User: The target is the CutA1 divalent ion tolerance protein from Methanobacteriaceae.

Target sequence: MYSMVYITTSGGEESKKIAKTLLKEKLVACANIINNMESIYWWEGKLEEDVESILLVKTRSELVDKVIDKVREIHSYQTPCALEIQIKKGSPDYLAWLDDSLLK

Starting nanobody, numbered sequentially along the chain: EVQLQASGGGLVQPGGSLRLSCAASGITVSDYIMSWYRQAPGKQREVVATIAISGTTHYQDSVEGRFTISRDMAKNTVYLQMNSLKPEDTAVYFCNAFLDYKDDEHYWGQGTQVTVSS

The two are predicted to dock like this:
């Protein structure tokens, strides 16, 4: 089984730092970074707007807990967003590459 | 020079079985991600089965449980065992080797025709 982990960060430099750490440890096969993400949320009873970065990573579902633990360790936020999104289907050739890129 | 020689196609009735072979030279099959693709007339080529370098296998939903990809290191050959064949499995089947999902260097074999009909 394979999964994405949806991670939000303070900006592109943080996303790159986290992505490179996860890749070097072979906890994820690849990382996609989307900068200048508009974030809208409740803060102190008001709607707040902010600019953040999205970091999407792909990994084996069994590694997700290790990915989340590493994100919590190195993330600048005290309570970072790191959410598993399960992958129901993918092309066999891509999934084979993804699997070969990860810890055994 | 890398060569992938696919063979084993033929005409079978629905419910029948075939075993395709892909003999490789110029590469070692365990060093590459090895796949079987198929192409029906008027359709785009699609991947049906892949064996990762690790040996883990992956299948398209439509063939999972019916097809089995395997490799024989001593013969440097990749196989596709096709069971419970259906008319929609009719296609030219190709074997393929690659290393990276963005790599333009895919090695392709010649196709072998599989026809499933009454």
């Amino acid at each position: 089984m394979y999964s994405m982990v949806y991670i939000t960060t303070s900006g592109g430099e943080e996303s790159k730092k986290i992505a490179k750490t996860l890749l070097k440890e072979k906890l994820v096969a690849c990382a996609n970074i989307i900068n200048n993400m508009e974030s809208i949320y409740w803060w102190e009873g008001k709607l707040e707007e902010d600019v953040e970065s999205i970091l999407l990573v792909k990994t084996r579902s069994e590694l997700v807990d290790k990915v989340i633990d590493k994100v919590r360790e190195i993330h600048s936020y005290q309570t970072p967003c790191a959410l598993e999104i399960q992958i129901k289907k993918g092309s066999p050739d891509y999934l084979a590459w993804l699997d070969d890129s990860l810890l055994k | 020079e890398v060569q992938l020689q696919a063979s084993g196609g033929g005409l079978v009735q629905p419910g029948g079985s075939l075993r395709l072979s892909c003999a490789a030279s110029g590469i070692t099959v365990s060093d590459y991600i090895m796949s079987w693709y198929r192409q029906a007339p008027g359709k785009q080529r699609e991947v049906v089965a892949t064996i990762a370098i690790s040996g883990t296998t992956h299948y398209q939903d439509s063939v999972e449980g019916r097809f089995t990809i395997s490799r024989d290191m001593a013969k440097n050959t990749v196989y596709l065992q096709m069971n419970s064949l259906k008319p929609e499995d009719t296609a030219v089947y190709f074997c393929n080797a690659f290393l990276d999902y963005k790599d333009d260097e895919h090695y392709w074999g010649q196709g072998t025709q599989v026809t499933v009909s009454s």

Reply: The structures and binding outcomes here all come from computational prediction, not measurement.

User: Is the first step, S54T with D100W in the binder, likely to harm binding?

Reply: Yes, it is predicted to be harmful, so the starting design remains the incumbent. In CDR2, S54 hydrogen-bonds to target D100 through both backbone and side chain. Threonine keeps those bonds, packs against D100 and adds a bond to target D99. The binder's own position 100, in CDR3, only grazes target W97 with either residue. These contacts don't explain the loss, and neither mutation can be singled out.

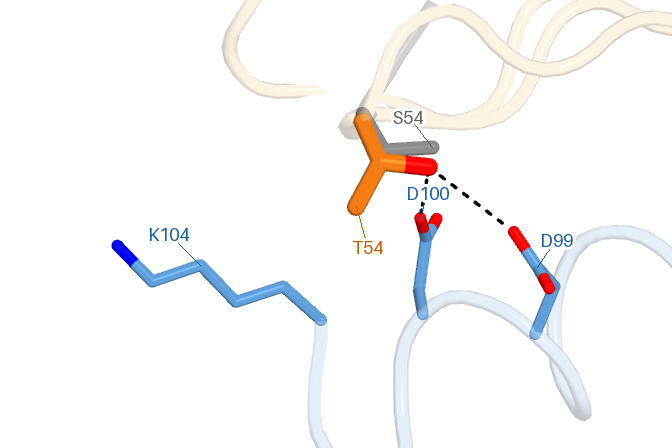
S54T near target D99, D100 and K104, with the old side chain gray, the new one orange and target residues blue. Each close-up shows one of several predicted models, with close polar atoms joined by dashes; the discussion ignores those that don't recur across predictions.

User: Do Y101P and K102R leave the target bound more firmly than the incumbent does?

Reply: Yes, more firmly in the prediction, and both are carried forward. Proline preserves the tyrosine's packing against target Y94 and W97. Arginine rests against W97, whereas the lysine has no stable contact. Proline may stiffen CDR3, and arginine's flat, charged tip suits an aromatic ring, but either mutation could account for the gain.

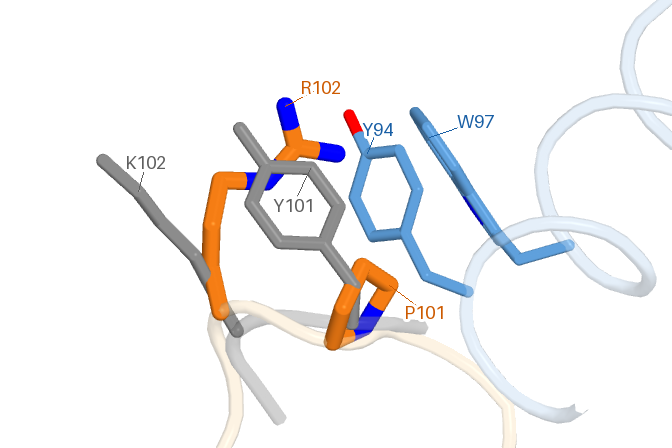
Y101P and K102R beside target Y94 and W97.

User: With I33W and R102Y, would you call the result a stronger or weaker binder?

Reply: Much weaker, as modelled. In the incumbent, I33 in CDR1 sits against target A96 and W97, and R102 also touches W97. The variant cannot be placed reliably on the target, so its contacts are unknown. Tryptophan may be too bulky at 33, though replacing the arginine could also matter.

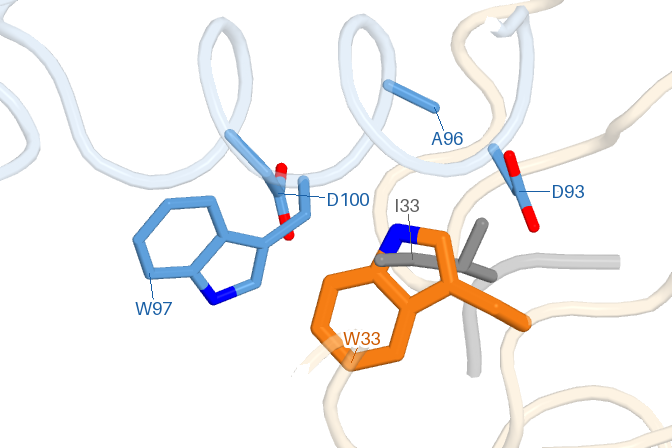
I33W with target D93, A96, W97 and D100.

User: How does S54D affect the binder's recognition of the target?

Reply: Predicted recognition suffers. The backbone bond to target D100 survives, but the serine's side-chain bond is lost and a negative charge now sits beside that aspartate. Repulsion is the likely cause, and a new hydrogen bond from binder H58 to target D99 does not make up for it.

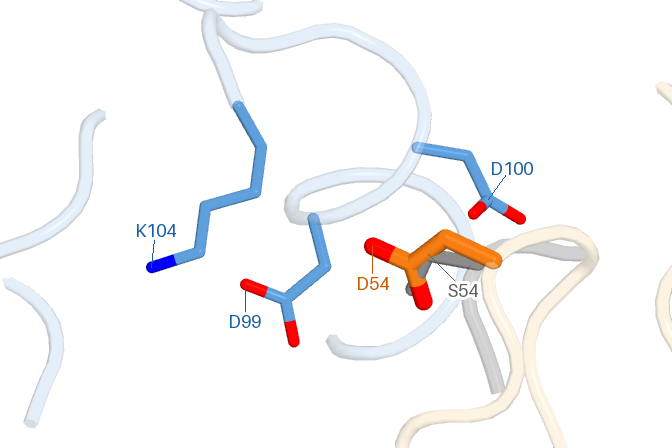
S54D near target D99, D100 and K104.

User: Is H58F likely to be harmful to binding?

Reply: No, it is predicted to be beneficial, and it joins P101 and R102 in the incumbent. This CDR2 histidine lies against target Y2, P92, L95 and A96. Phenylalanine keeps all four contacts and also reaches D99, although binder D61 stops packing against target K89. The patch is largely hydrophobic, which probably favors a nonpolar ring.

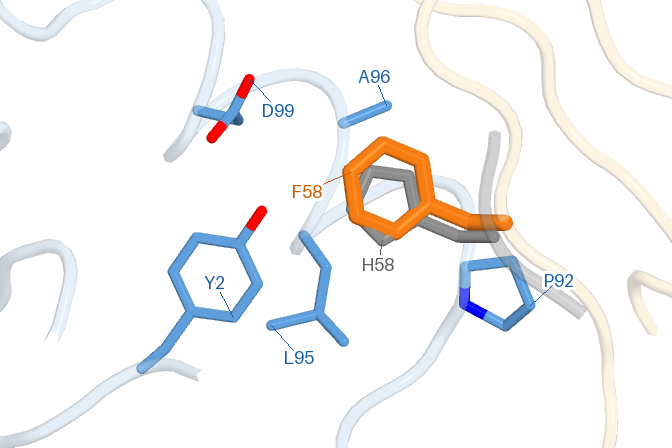
H58F among target Y2, P92, L95, A96 and D99.

User: I'm curious whether I33Y with S54N holds the target more firmly.

Reply: No, far less firmly, according to the prediction. Tyrosine retains the contacts with target A96 and W97, and adds packing and a hydrogen bond to target D100. N54 also bonds to D100, but the backbone bonds from binder positions 53 and 54 to that residue both disappear. Losing this grip plausibly outweighs the additions, though either mutation could be responsible.

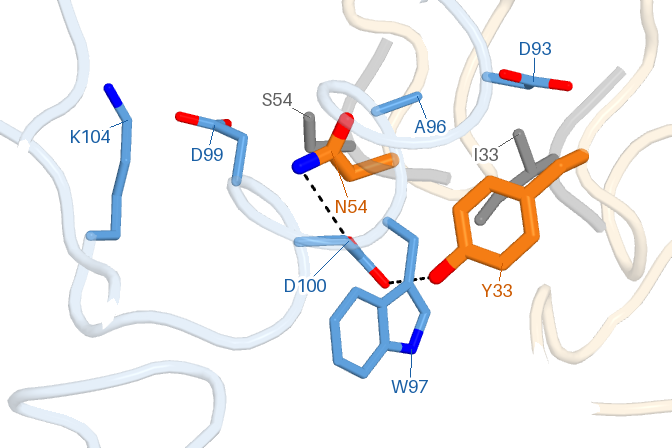
I33Y and S54N with target A96, W97, D99 and D100.

User: Would F98T and R102E make a stronger or weaker binder?

Reply: A weaker one is predicted. F98 in CDR3 packs against target D93, and the smaller threonine makes no lasting contact, although binder P101 now touches D93. At 102, glutamate lies against target Y94 in place of the arginine's contact with W97. Lost packing and extra negative charge near an acidic helix are both plausible causes.

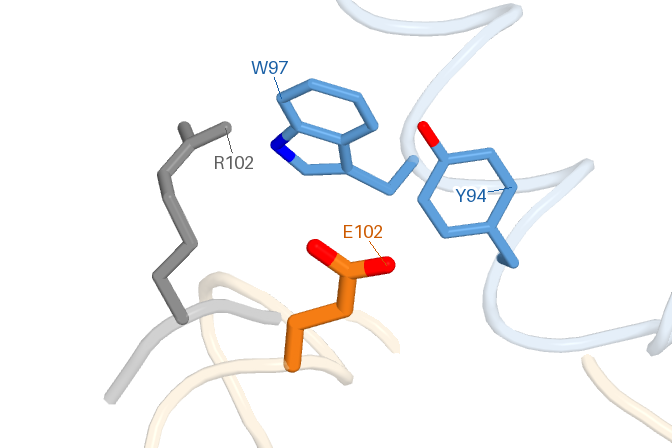
R102E beside target Y94 and W97.

User: Could you help me understand the effect of I33K on recognition?

Reply: Recognition is expected to suffer. Lysine still touches target A96 and W97 and gains a salt bridge to target D100, while binder D61 regains its packing on target K89. The added contacts don't explain the decline. Perhaps putting a charge in this nonpolar spot costs more than the salt bridge returns.

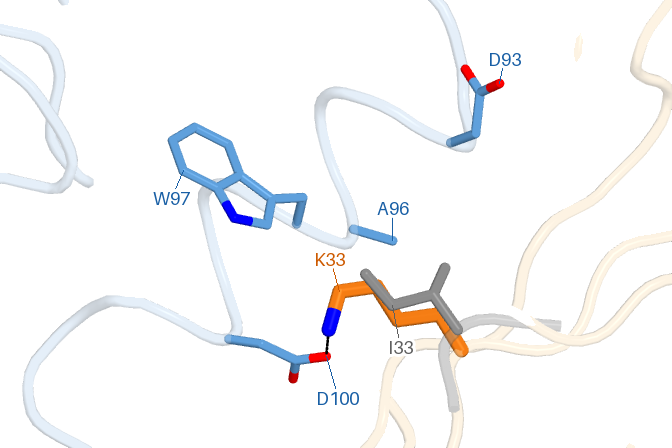
I33K with target D93, A96, W97 and D100.

User: Is S35H likely to harm binding?

Reply: Yes, the predicted harm is large. S35, in CDR1, just brushes target D93, while histidine presses against it. Binder Y37, V47, T50 and F98 already surround that aspartate, so a ring may overcrowd the site.

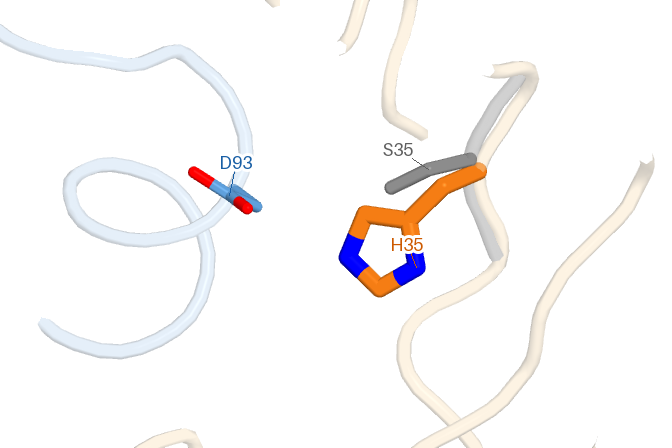
S35H next to target D93.

User: Is the target bound more firmly after F58S and L99I?

Reply: No, the modelled hold is much looser. Of the phenylalanine's contacts with target Y2, P92, L95, A96 and D99, serine keeps only P92. Binder T56 gains packing and a hydrogen bond to D99, and binder position 99 in CDR3 hardly meets target W97 either way. Removing the ring looks the likelier cause, though this step does not separate the mutations.

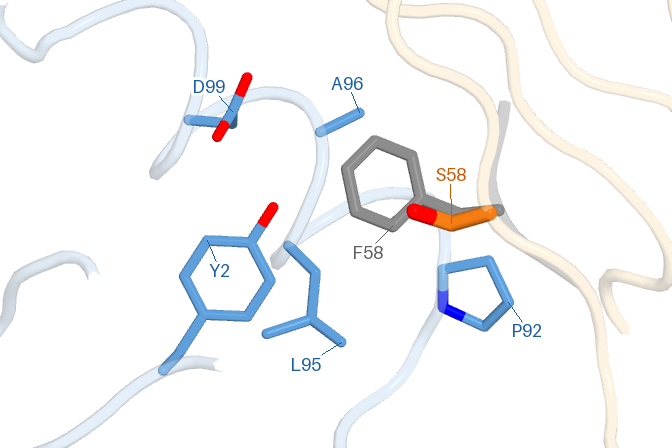
F58S among target Y2, P92, L95, A96 and D99.

User: If F58H and P101Y were made, would the binder be stronger or weaker?

Reply: Much weaker, by prediction. Both mutations restore starting residues. Histidine hydrogen-bonds to target Y2 but loses the packing on D99, while tyrosine touches target Y94 and W97 just as proline does. The result agrees with the earlier preference for F58. It also suggests that P101 contributes, although that position is not changed alone.

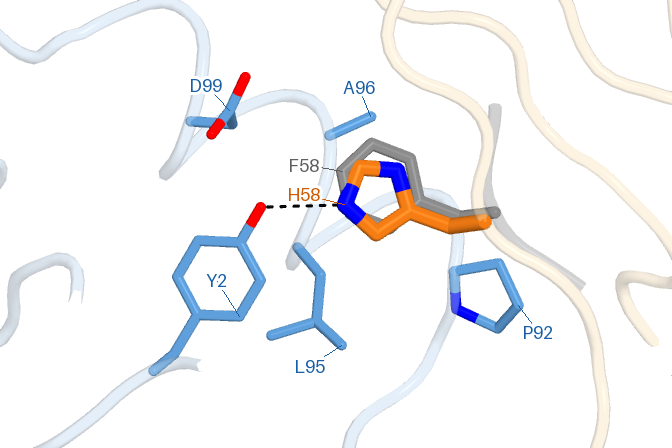
F58H among target Y2, P92, L95, A96 and D99.

User: What does I33L do to recognition of the target?

Reply: Predicted recognition looks essentially the same, and the incumbent keeps I33. Leucine makes the same contacts with target A96 and W97. Taken with the lysine result, this suggests that a medium-sized nonpolar side chain matters more than its exact branching.

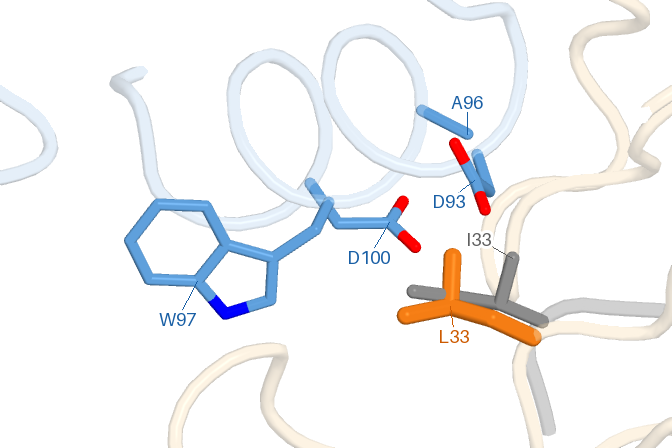
I33L with target D93, A96, W97 and D100.

User: Is F58Y likely to be harmful?

Reply: Yes, it is predicted to impair binding. Tyrosine keeps the packing on target Y2, P92, L95 and A96 and adds a hydrogen bond to Y2. However, it loses contact with target D99, and binder S54 loses its side-chain bond to target D100. As with histidine, a polar group on the ring seems to suit this patch less well, even when it finds a partner.

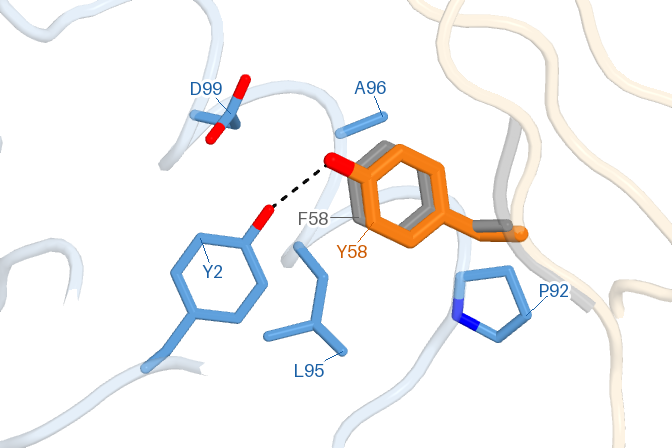
F58Y among target Y2, P92, L95, A96 and D99.

User: Does T50V together with F58Y bind the target more firmly than the incumbent?

Reply: No, less firmly in the model. T50, in CDR2, packs against target P92, D93 and A96 and hydrogen-bonds to the D93 backbone. Valine has a similar shape but no hydroxyl, and loses both that bond and the A96 contact. Y58 again bonds to target Y2 and lets go of D99. Since F58Y alone is already unfavorable, the cost of T50V is uncertain.

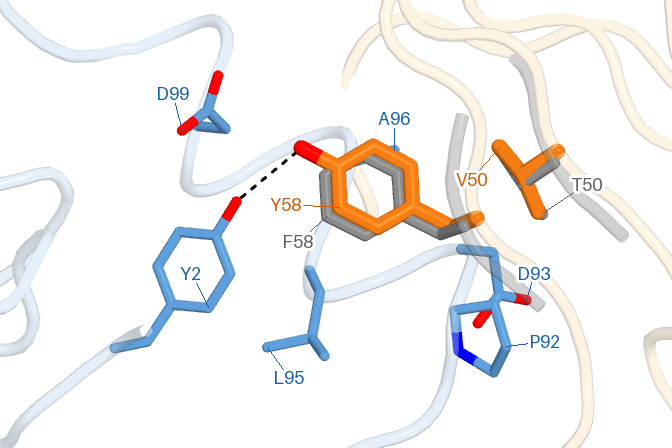
F58Y and T50V with target Y2, P92, D93, L95, A96 and D99.

User: Would you call the T56N variant stronger or weaker?

Reply: Neither; its predicted binding is comparable, so T56 stays. In the incumbent, this CDR2 threonine only skims target D99, whereas asparagine hydrogen-bonds to it. The new bond may simply replace equally good bonds to water.

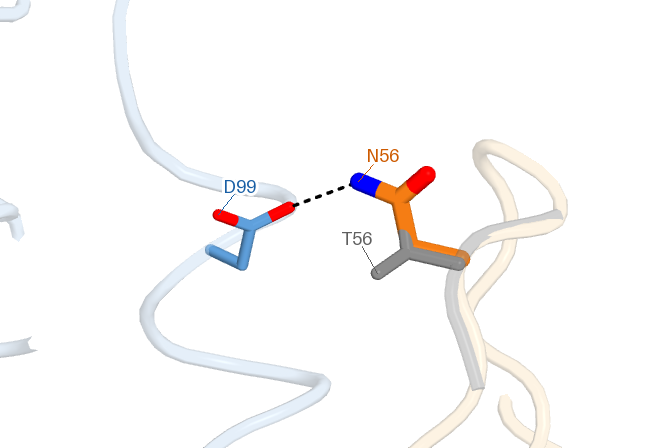
T56N next to target D99.

User: I wonder how T50Y affects recognition.

Reply: Recognition suffers greatly in the prediction. The variant has no dependable bound arrangement, so there are no new contacts to describe. Threonine fits closely against target P92, D93 and A96 and bonds to the D93 backbone, and there is probably no room for a large ring.

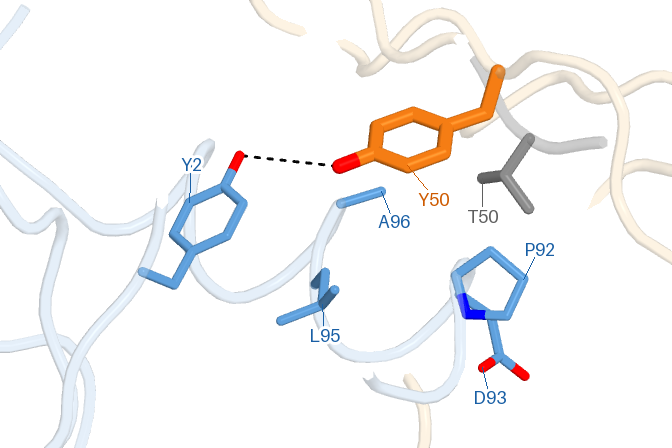
T50Y with target Y2, P92, D93, L95 and A96.

User: Is Y59W likely to harm binding?

Reply: No, it is predicted to be neutral, and the incumbent is unchanged. Both aromatic residues at this CDR2 position make only glancing contact with target P92, so the larger ring presumably has little to add or disturb.

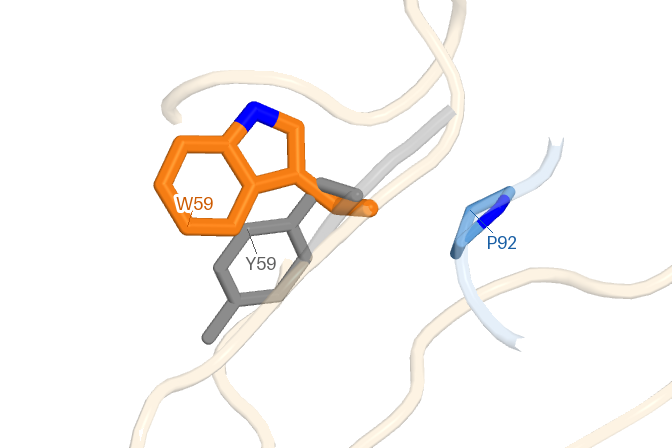
Y59W near target P92.

User: Which design comes out best, and what does this target want from a binder?

Reply: The best design carries H58F, Y101P and K102R. It is predicted to bind far better than the starting nanobody, with moderate confidence in the modelled interface.

Final sequence: EVQLQASGGGLVQPGGSLRLSCAASGITVSDYIMSWYRQAPGKQREVVATIAISGTTFYQDSVEGRFTISRDMAKNTVYLQMNSLKPEDTAVYFCNAFLDPRDDEHYWGQGTQVTVSS

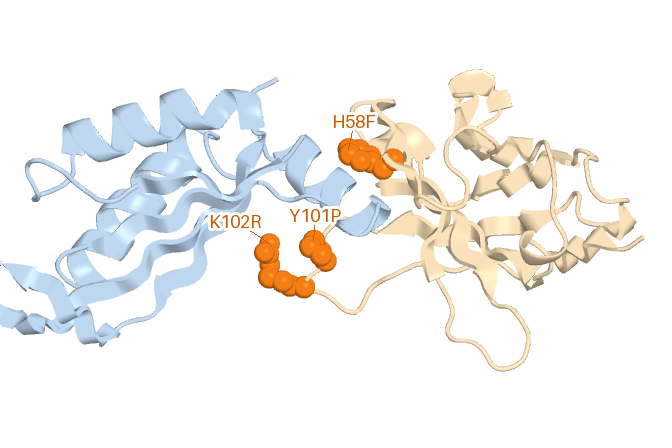
The whole final complex, with the target pale blue, the binder pale orange and side chains that differ from the start as orange spheres.

The predictions favor a close fit along the target helix from P92 to D100. Binder position 58 does best with a nonpolar aromatic ring, phenylalanine, covering target Y2, P92, L95, A96 and D99. Position 33 suits isoleucine or leucine against target A96 and W97. In CDR3, P101 and R102 are favored as a pair over target Y94 and W97.

Around target D93, the predictions favor the small polar side chains of binder S35 and T50, with Y37 supplying a hydrogen bond and V47 and F98 the packing. Binder I53 and S54 hold target D100 through backbone bonds and the serine hydroxyl. Binder D61 forms a salt bridge with target K89, though no step tests its value. Positions 56 and 59 tolerate the substitutions tried.

The predictions disfavor bulky rings at 35 and 50, and possibly 33, along with lysine at 33, aspartate at 54, and polar or small side chains at 58. An added hydrogen bond or salt bridge is not enough on its own to improve predicted binding here.